# Fitting a minibinder to the strands and helix of YdaF

The target is YdaF, a putative bacterial ribosomal N-acetyltransferase. Its binding site combines strands and loops near the start of the sequence shown with a neighboring helix. The binder is a 94-residue miniprotein whose first strand pairs with the target through backbone hydrogen bonds.

Target sequence: MGIIHKEIKKLIGTMGYDAIQIKNKRADIGYDINSNYWRQGFAIEAINEVIQFGFTKLDLNRIGSVVFPDNIASLNLLKKVGFTKEGLLREYIIQNNIARDTVVLSLLKKEYLVK

Starting binder: DSDVRLEYLIIEAGGERVLWPVVHGRDPPRQAELYRRILEAGDISPAEAARRAGELAERMREEARESRDDDEARDYERASRALRAARRSFEALQ

All structures and shifts in binding described here are computed by a model, and none is measured. Each design is made from the incumbent, the best design so far, and compared with it. Changes carry forward only when a design becomes the incumbent.

## The binder's first strand and surrounding helices

Problem: Would I10P with E12R disrupt binding to the target?

Solution: Yes, predicted binding is severely disrupted. Binder I10 makes backbone hydrogen bonds with target I12 and G13, and binder E12 with target K10. These all disappear, although the proline still touches target I12 and F42. Proline lacks the amide hydrogen used in strand pairing, a plausible cause, but the two changes cannot be separated.

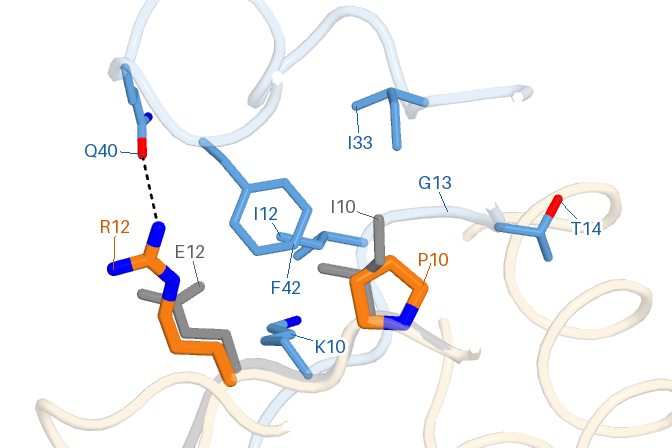
I10P and E12R near target K10, I12, G13 and F42, with old side chains gray, new ones orange and target residues blue. Each close-up shows one of several predicted models, with close polar atoms joined by dashes; the discussion ignores those that don't recur across predictions.

Problem: Does L6V make the binder bind better?

Solution: No, it is predicted to bind worse. Valine keeps the first strand's backbone bond to target Y17, but its packing shifts from target Y17 and F53 to I20. The shorter side chain probably cannot reach that aromatic patch.

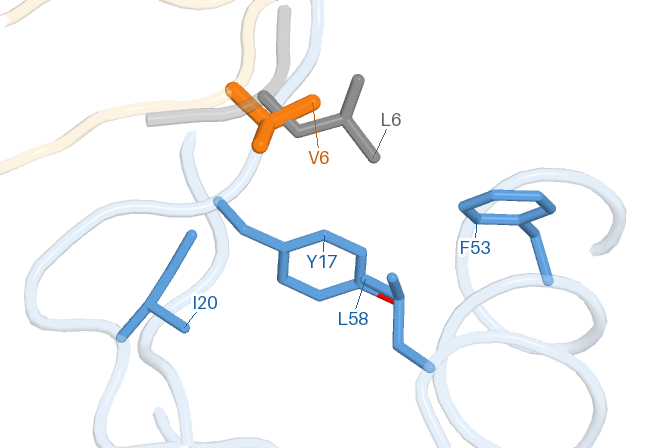
L6V beside target Y17, I20 and F53.

Problem: Is binding lower or higher after R78H?

Solution: Neither; the prediction is essentially the same. This position in the binder's third helix makes no lasting contact with the target as either residue.

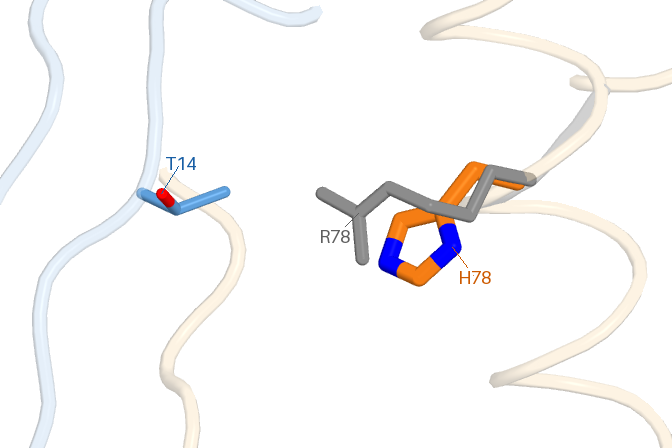
R78H with target T14.

Problem: Would Y8N with I11V disrupt binding?

Solution: No, modelled binding looks undisturbed. On the first strand, asparagine gives up tyrosine's contact with target V50, but keeps the pairing with target M15 and adds a hydrogen bond to that backbone. Binder V11 settles against target L11, which isoleucine only grazes. These gains may offset the loss.

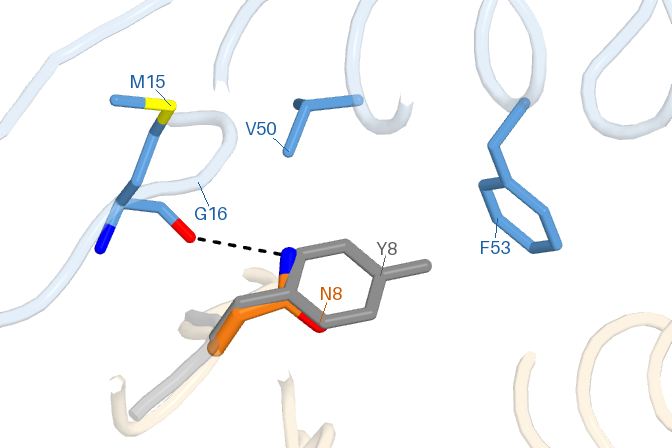
Y8N near target M15, V50 and F53.

Problem: Do I10T and R37W improve binding?

Solution: No, predicted binding is far worse. Threonine loses isoleucine's backbone bonds and close packing with target I12 and G13. In the first helix, binder W37 trades a hydrogen bond to the backbone of target K57 for contacts with target I20, I22, L58 and L60. The loosened strand may outweigh that new packing, though either change could be responsible.

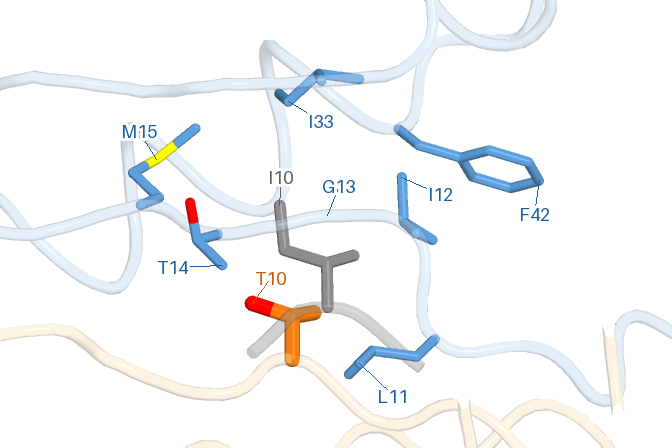
I10T among target I12, G13 and T14.

## The binder's helices and second strand

Problem: Is binding lower or higher after R59Q with E63R?

Solution: Higher, the model predicts, and this design becomes the incumbent. Both second-helix positions go from skimming the target to hydrogen bonding with the backbone of its I8. Glutamine also rests against target E7 and I8, and arginine against target I8 and K9. Long hydrogen-bond donors seem to suit this loop, with the credit belonging to the pair.

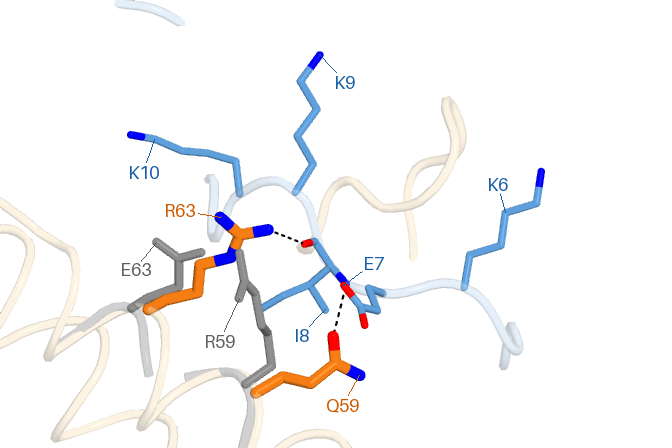
R59Q and E63R beside target E7, I8 and K9.

Problem: Would A79S disrupt binding?

Solution: No, computed binding looks undisturbed. Both small side chains only brush target L11 from the third helix, so the added hydroxyl apparently has little to do.

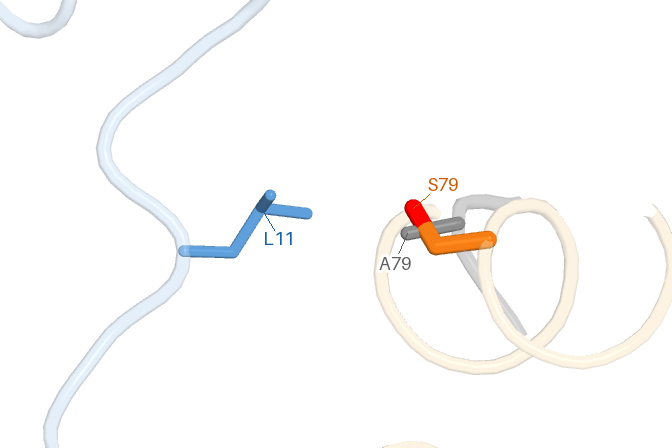
A79S near target L11.

Problem: Does R17L make the binder bind better?

Solution: No, predicted binding stays about the same. This second-strand position loses its salt bridge to target E45, still touches target F42 and E45, and adds target A46. Nonpolar contact may compensate for the lost charge pair.

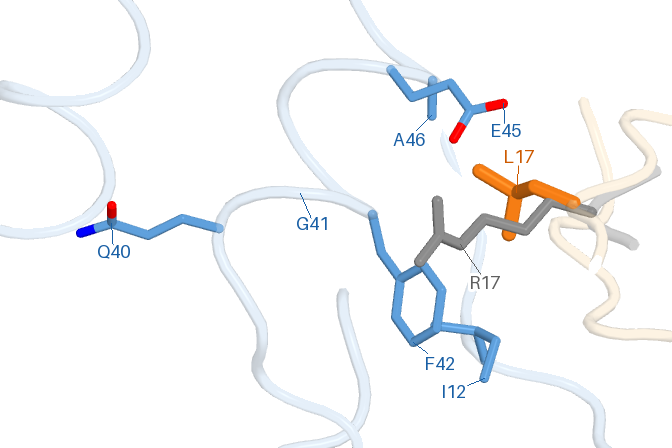
R17L beside target F42, E45 and A46.

Problem: Is binding lower or higher after V18I?

Solution: Neither; it is modelled as essentially the same. Valine on the second strand lies against target G2 and I4, whereas isoleucine holds no consistent contact. Those loop contacts appear to contribute little.

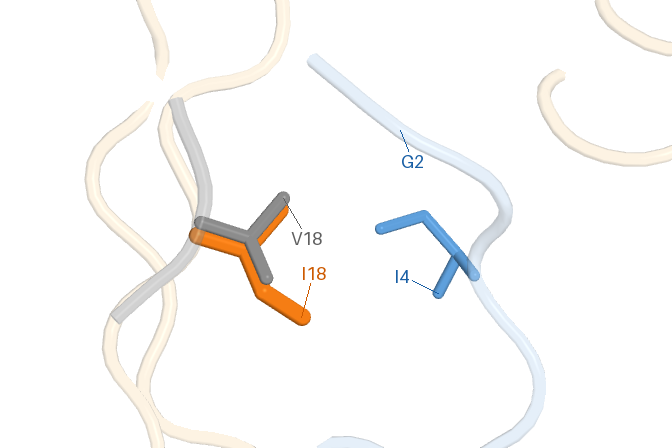
V18I near target G2 and I4.

## The paired strands and their flanks

Problem: Would Y8Q with Y76V disrupt binding?

Solution: Yes, predicted binding falls sharply. Glutamine retains the backbone bond to target M15 and the contact with target V50. In the third helix, valine loses tyrosine's packing against target L11 and its hydrogen bond to that backbone. This points toward Y76V, although neither change is tested alone.

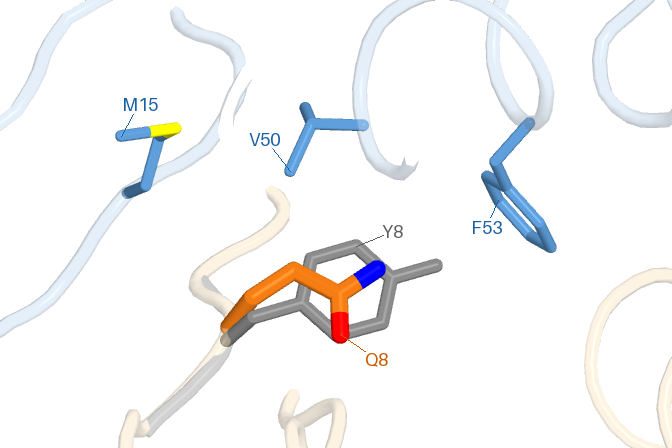
Y8Q near target M15, V50 and F53.

Problem: Do R5T and R63D improve binding?

Solution: No, computed binding is much worse. Threonine on the first strand touches target D18 as arginine does. Binder D63, however, loses the hydrogen bond and packing with target I8 and scarcely reaches target K9. Aspartate is short and cannot donate that bond, making it the likelier cause within the pair.

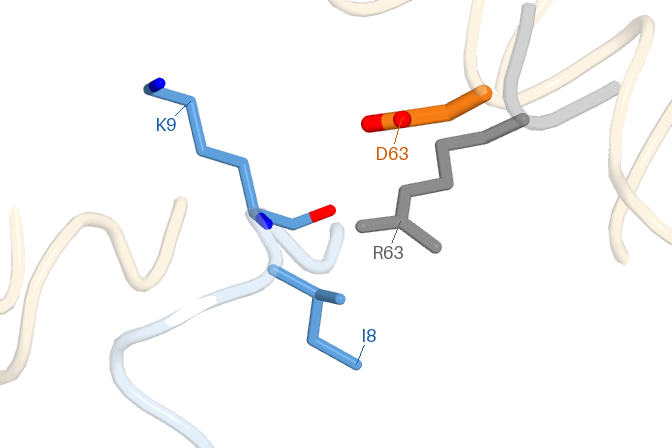
R63D beside target I8 and K9.

Problem: Is binding lower or higher after I10Y?

Solution: Lower, by prediction. Tyrosine preserves the strand pairing, exchanges contacts with target T14 and I33 for F42 and A46, and hydrogen bonds to target E45 and the backbone of F42. The contacts alone do not explain the decline; a bulky ring with a polar tip may fit less comfortably than isoleucine.

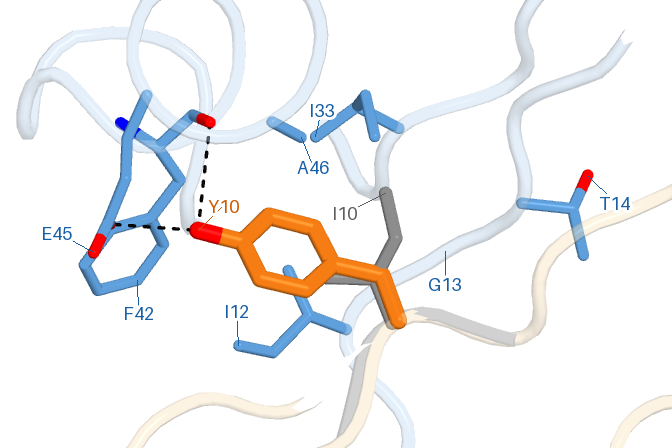
I10Y among target I12, I33, F42 and E45.

Problem: Would L9Y with I10Q disrupt binding?

Solution: Yes, modelled binding is badly disrupted. Binder Y9 meets target L11 and T14 more closely than leucine does. Binder Q10 keeps the pairing and bonds to the backbone of target F42, but loses packing with target G13, T14 and I33. A polar amide may be costly in this largely nonpolar spot, though its effect is not isolated.

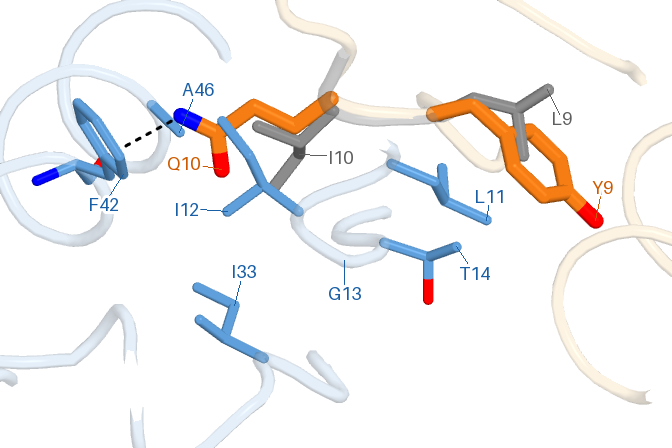
L9Y and I10Q near target L11, T14, I33 and F42.

Problem: Does E7D make the binder bind better?

Solution: No, predicted binding stays about level. The shorter acid on the first strand leaves target T14 and only grazes target M15 and G16, suggesting that the original contact is dispensable.

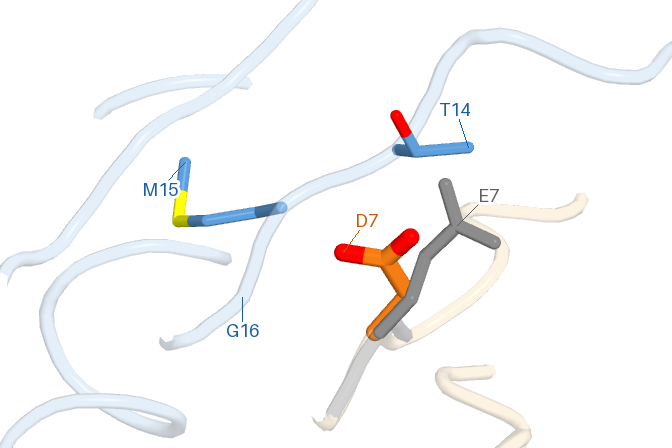
E7D beside target T14, M15 and G16.

Problem: Is binding lower or higher after E7S?

Solution: Lower, according to the model. Serine loses the contact with target T14 just as aspartate does, so contacts do not explain the difference. The negative charge may matter, although no steady partner for it appears.

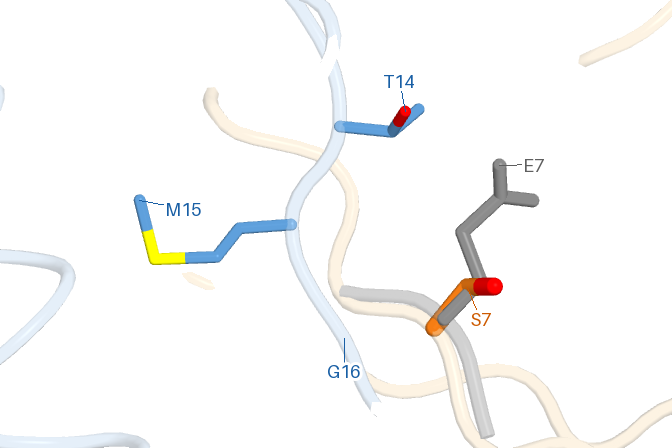
E7S beside target T14, M15 and G16.

## The target's helix face and strand edge

Problem: Would L19F disrupt binding?

Solution: Yes, predicted binding weakens. Leucine on the second strand fits against target A46 and E49, while phenylalanine keeps only A46. Binder Y8 also loses touch with target V50, so the ring may disturb neighboring packing.

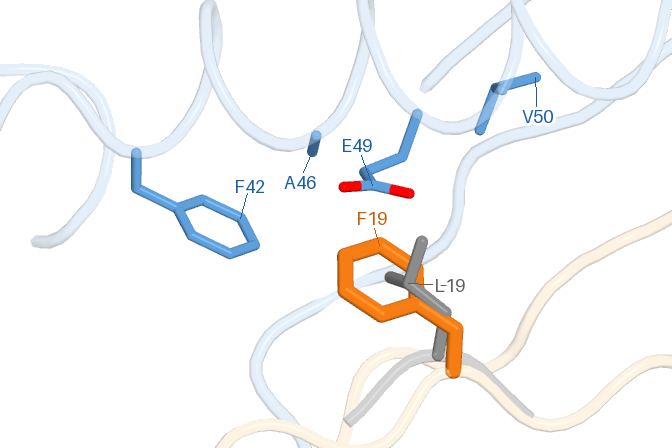
L19F near target A46, E49 and V50.

Problem: Does Y8W make the binder bind better?

Solution: Yes, predicted binding goes up, and Y8W joins R59Q and E63R in the incumbent. Tryptophan keeps the backbone bond to target M15 and the contact with V50, and also reaches target G16, Y17 and F53. Its larger ring system probably fills more of the space between the target's strand and helix.

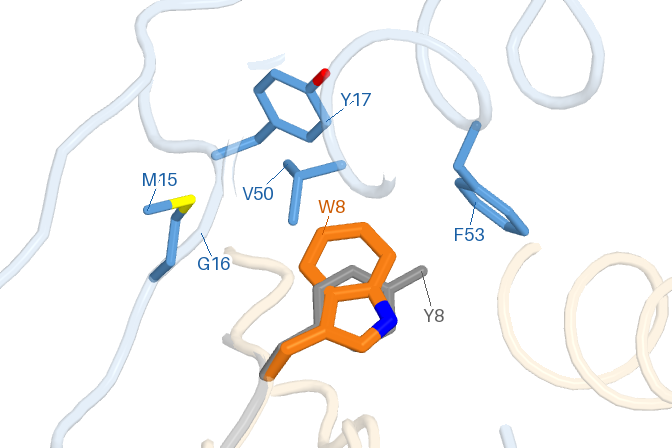
Y8W among target M15, Y17, V50 and F53.

Problem: Is binding lower or higher after Y76F?

Solution: Neither; computed binding is essentially the same. Phenylalanine loses the hydrogen bond to the backbone of target L11 but lies against target K10 and L11. Together with the valine design, this suggests that the ring matters more than its hydroxyl.

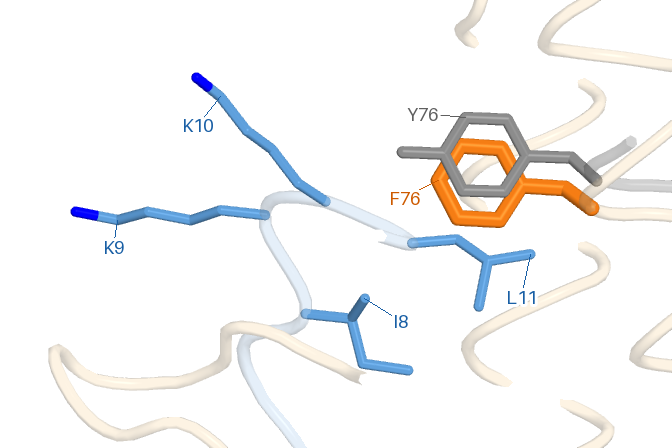
Y76F beside target K10 and L11.

## The whole interface

The best design carries Y8W, R59Q and E63R. It is predicted to bind far better than the starting binder, and its interface is modelled with confidence.

Best binder: DSDVRLEWLIIEAGGERVLWPVVHGRDPPRQAELYRRILEAGDISPAEAARRAGELAEQMRERARESRDDDEARDYERASRALRAARRSFEALQ

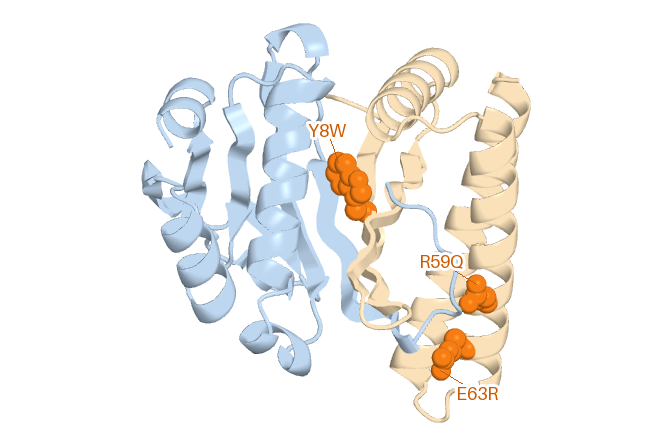
The final complex, with the target pale blue, the binder pale orange and side chains that differ from the start as orange spheres.

The predictions favor an unbroken strand pairing, with binder positions 6, 8, 10 and 12 bonded to the target backbone between K9 and Y17. Nonpolar side chains of suitable size support it: leucine at binder position 6 against target F53, tryptophan at 8 across target Y17, V50 and F53, isoleucine at 10 against target I12 and I33, and leucine at 19 against target A46 and E49.

Around this core, they favor the binder's Q59 and R63 together, donating hydrogen bonds to the backbone of target I8, along with an acid at binder position 7 and probably an aromatic ring at 76. Binder positions 17, 18, 78 and 79 tolerate the replacements tried.

The predictions argue against valine at binder position 6, serine at 7, phenylalanine at 19 and, less certainly, aspartate at 63 or valine at 76. Most consistently, they favor keeping binder I10: every design that replaces it fares worse, although only tyrosine is tested there alone.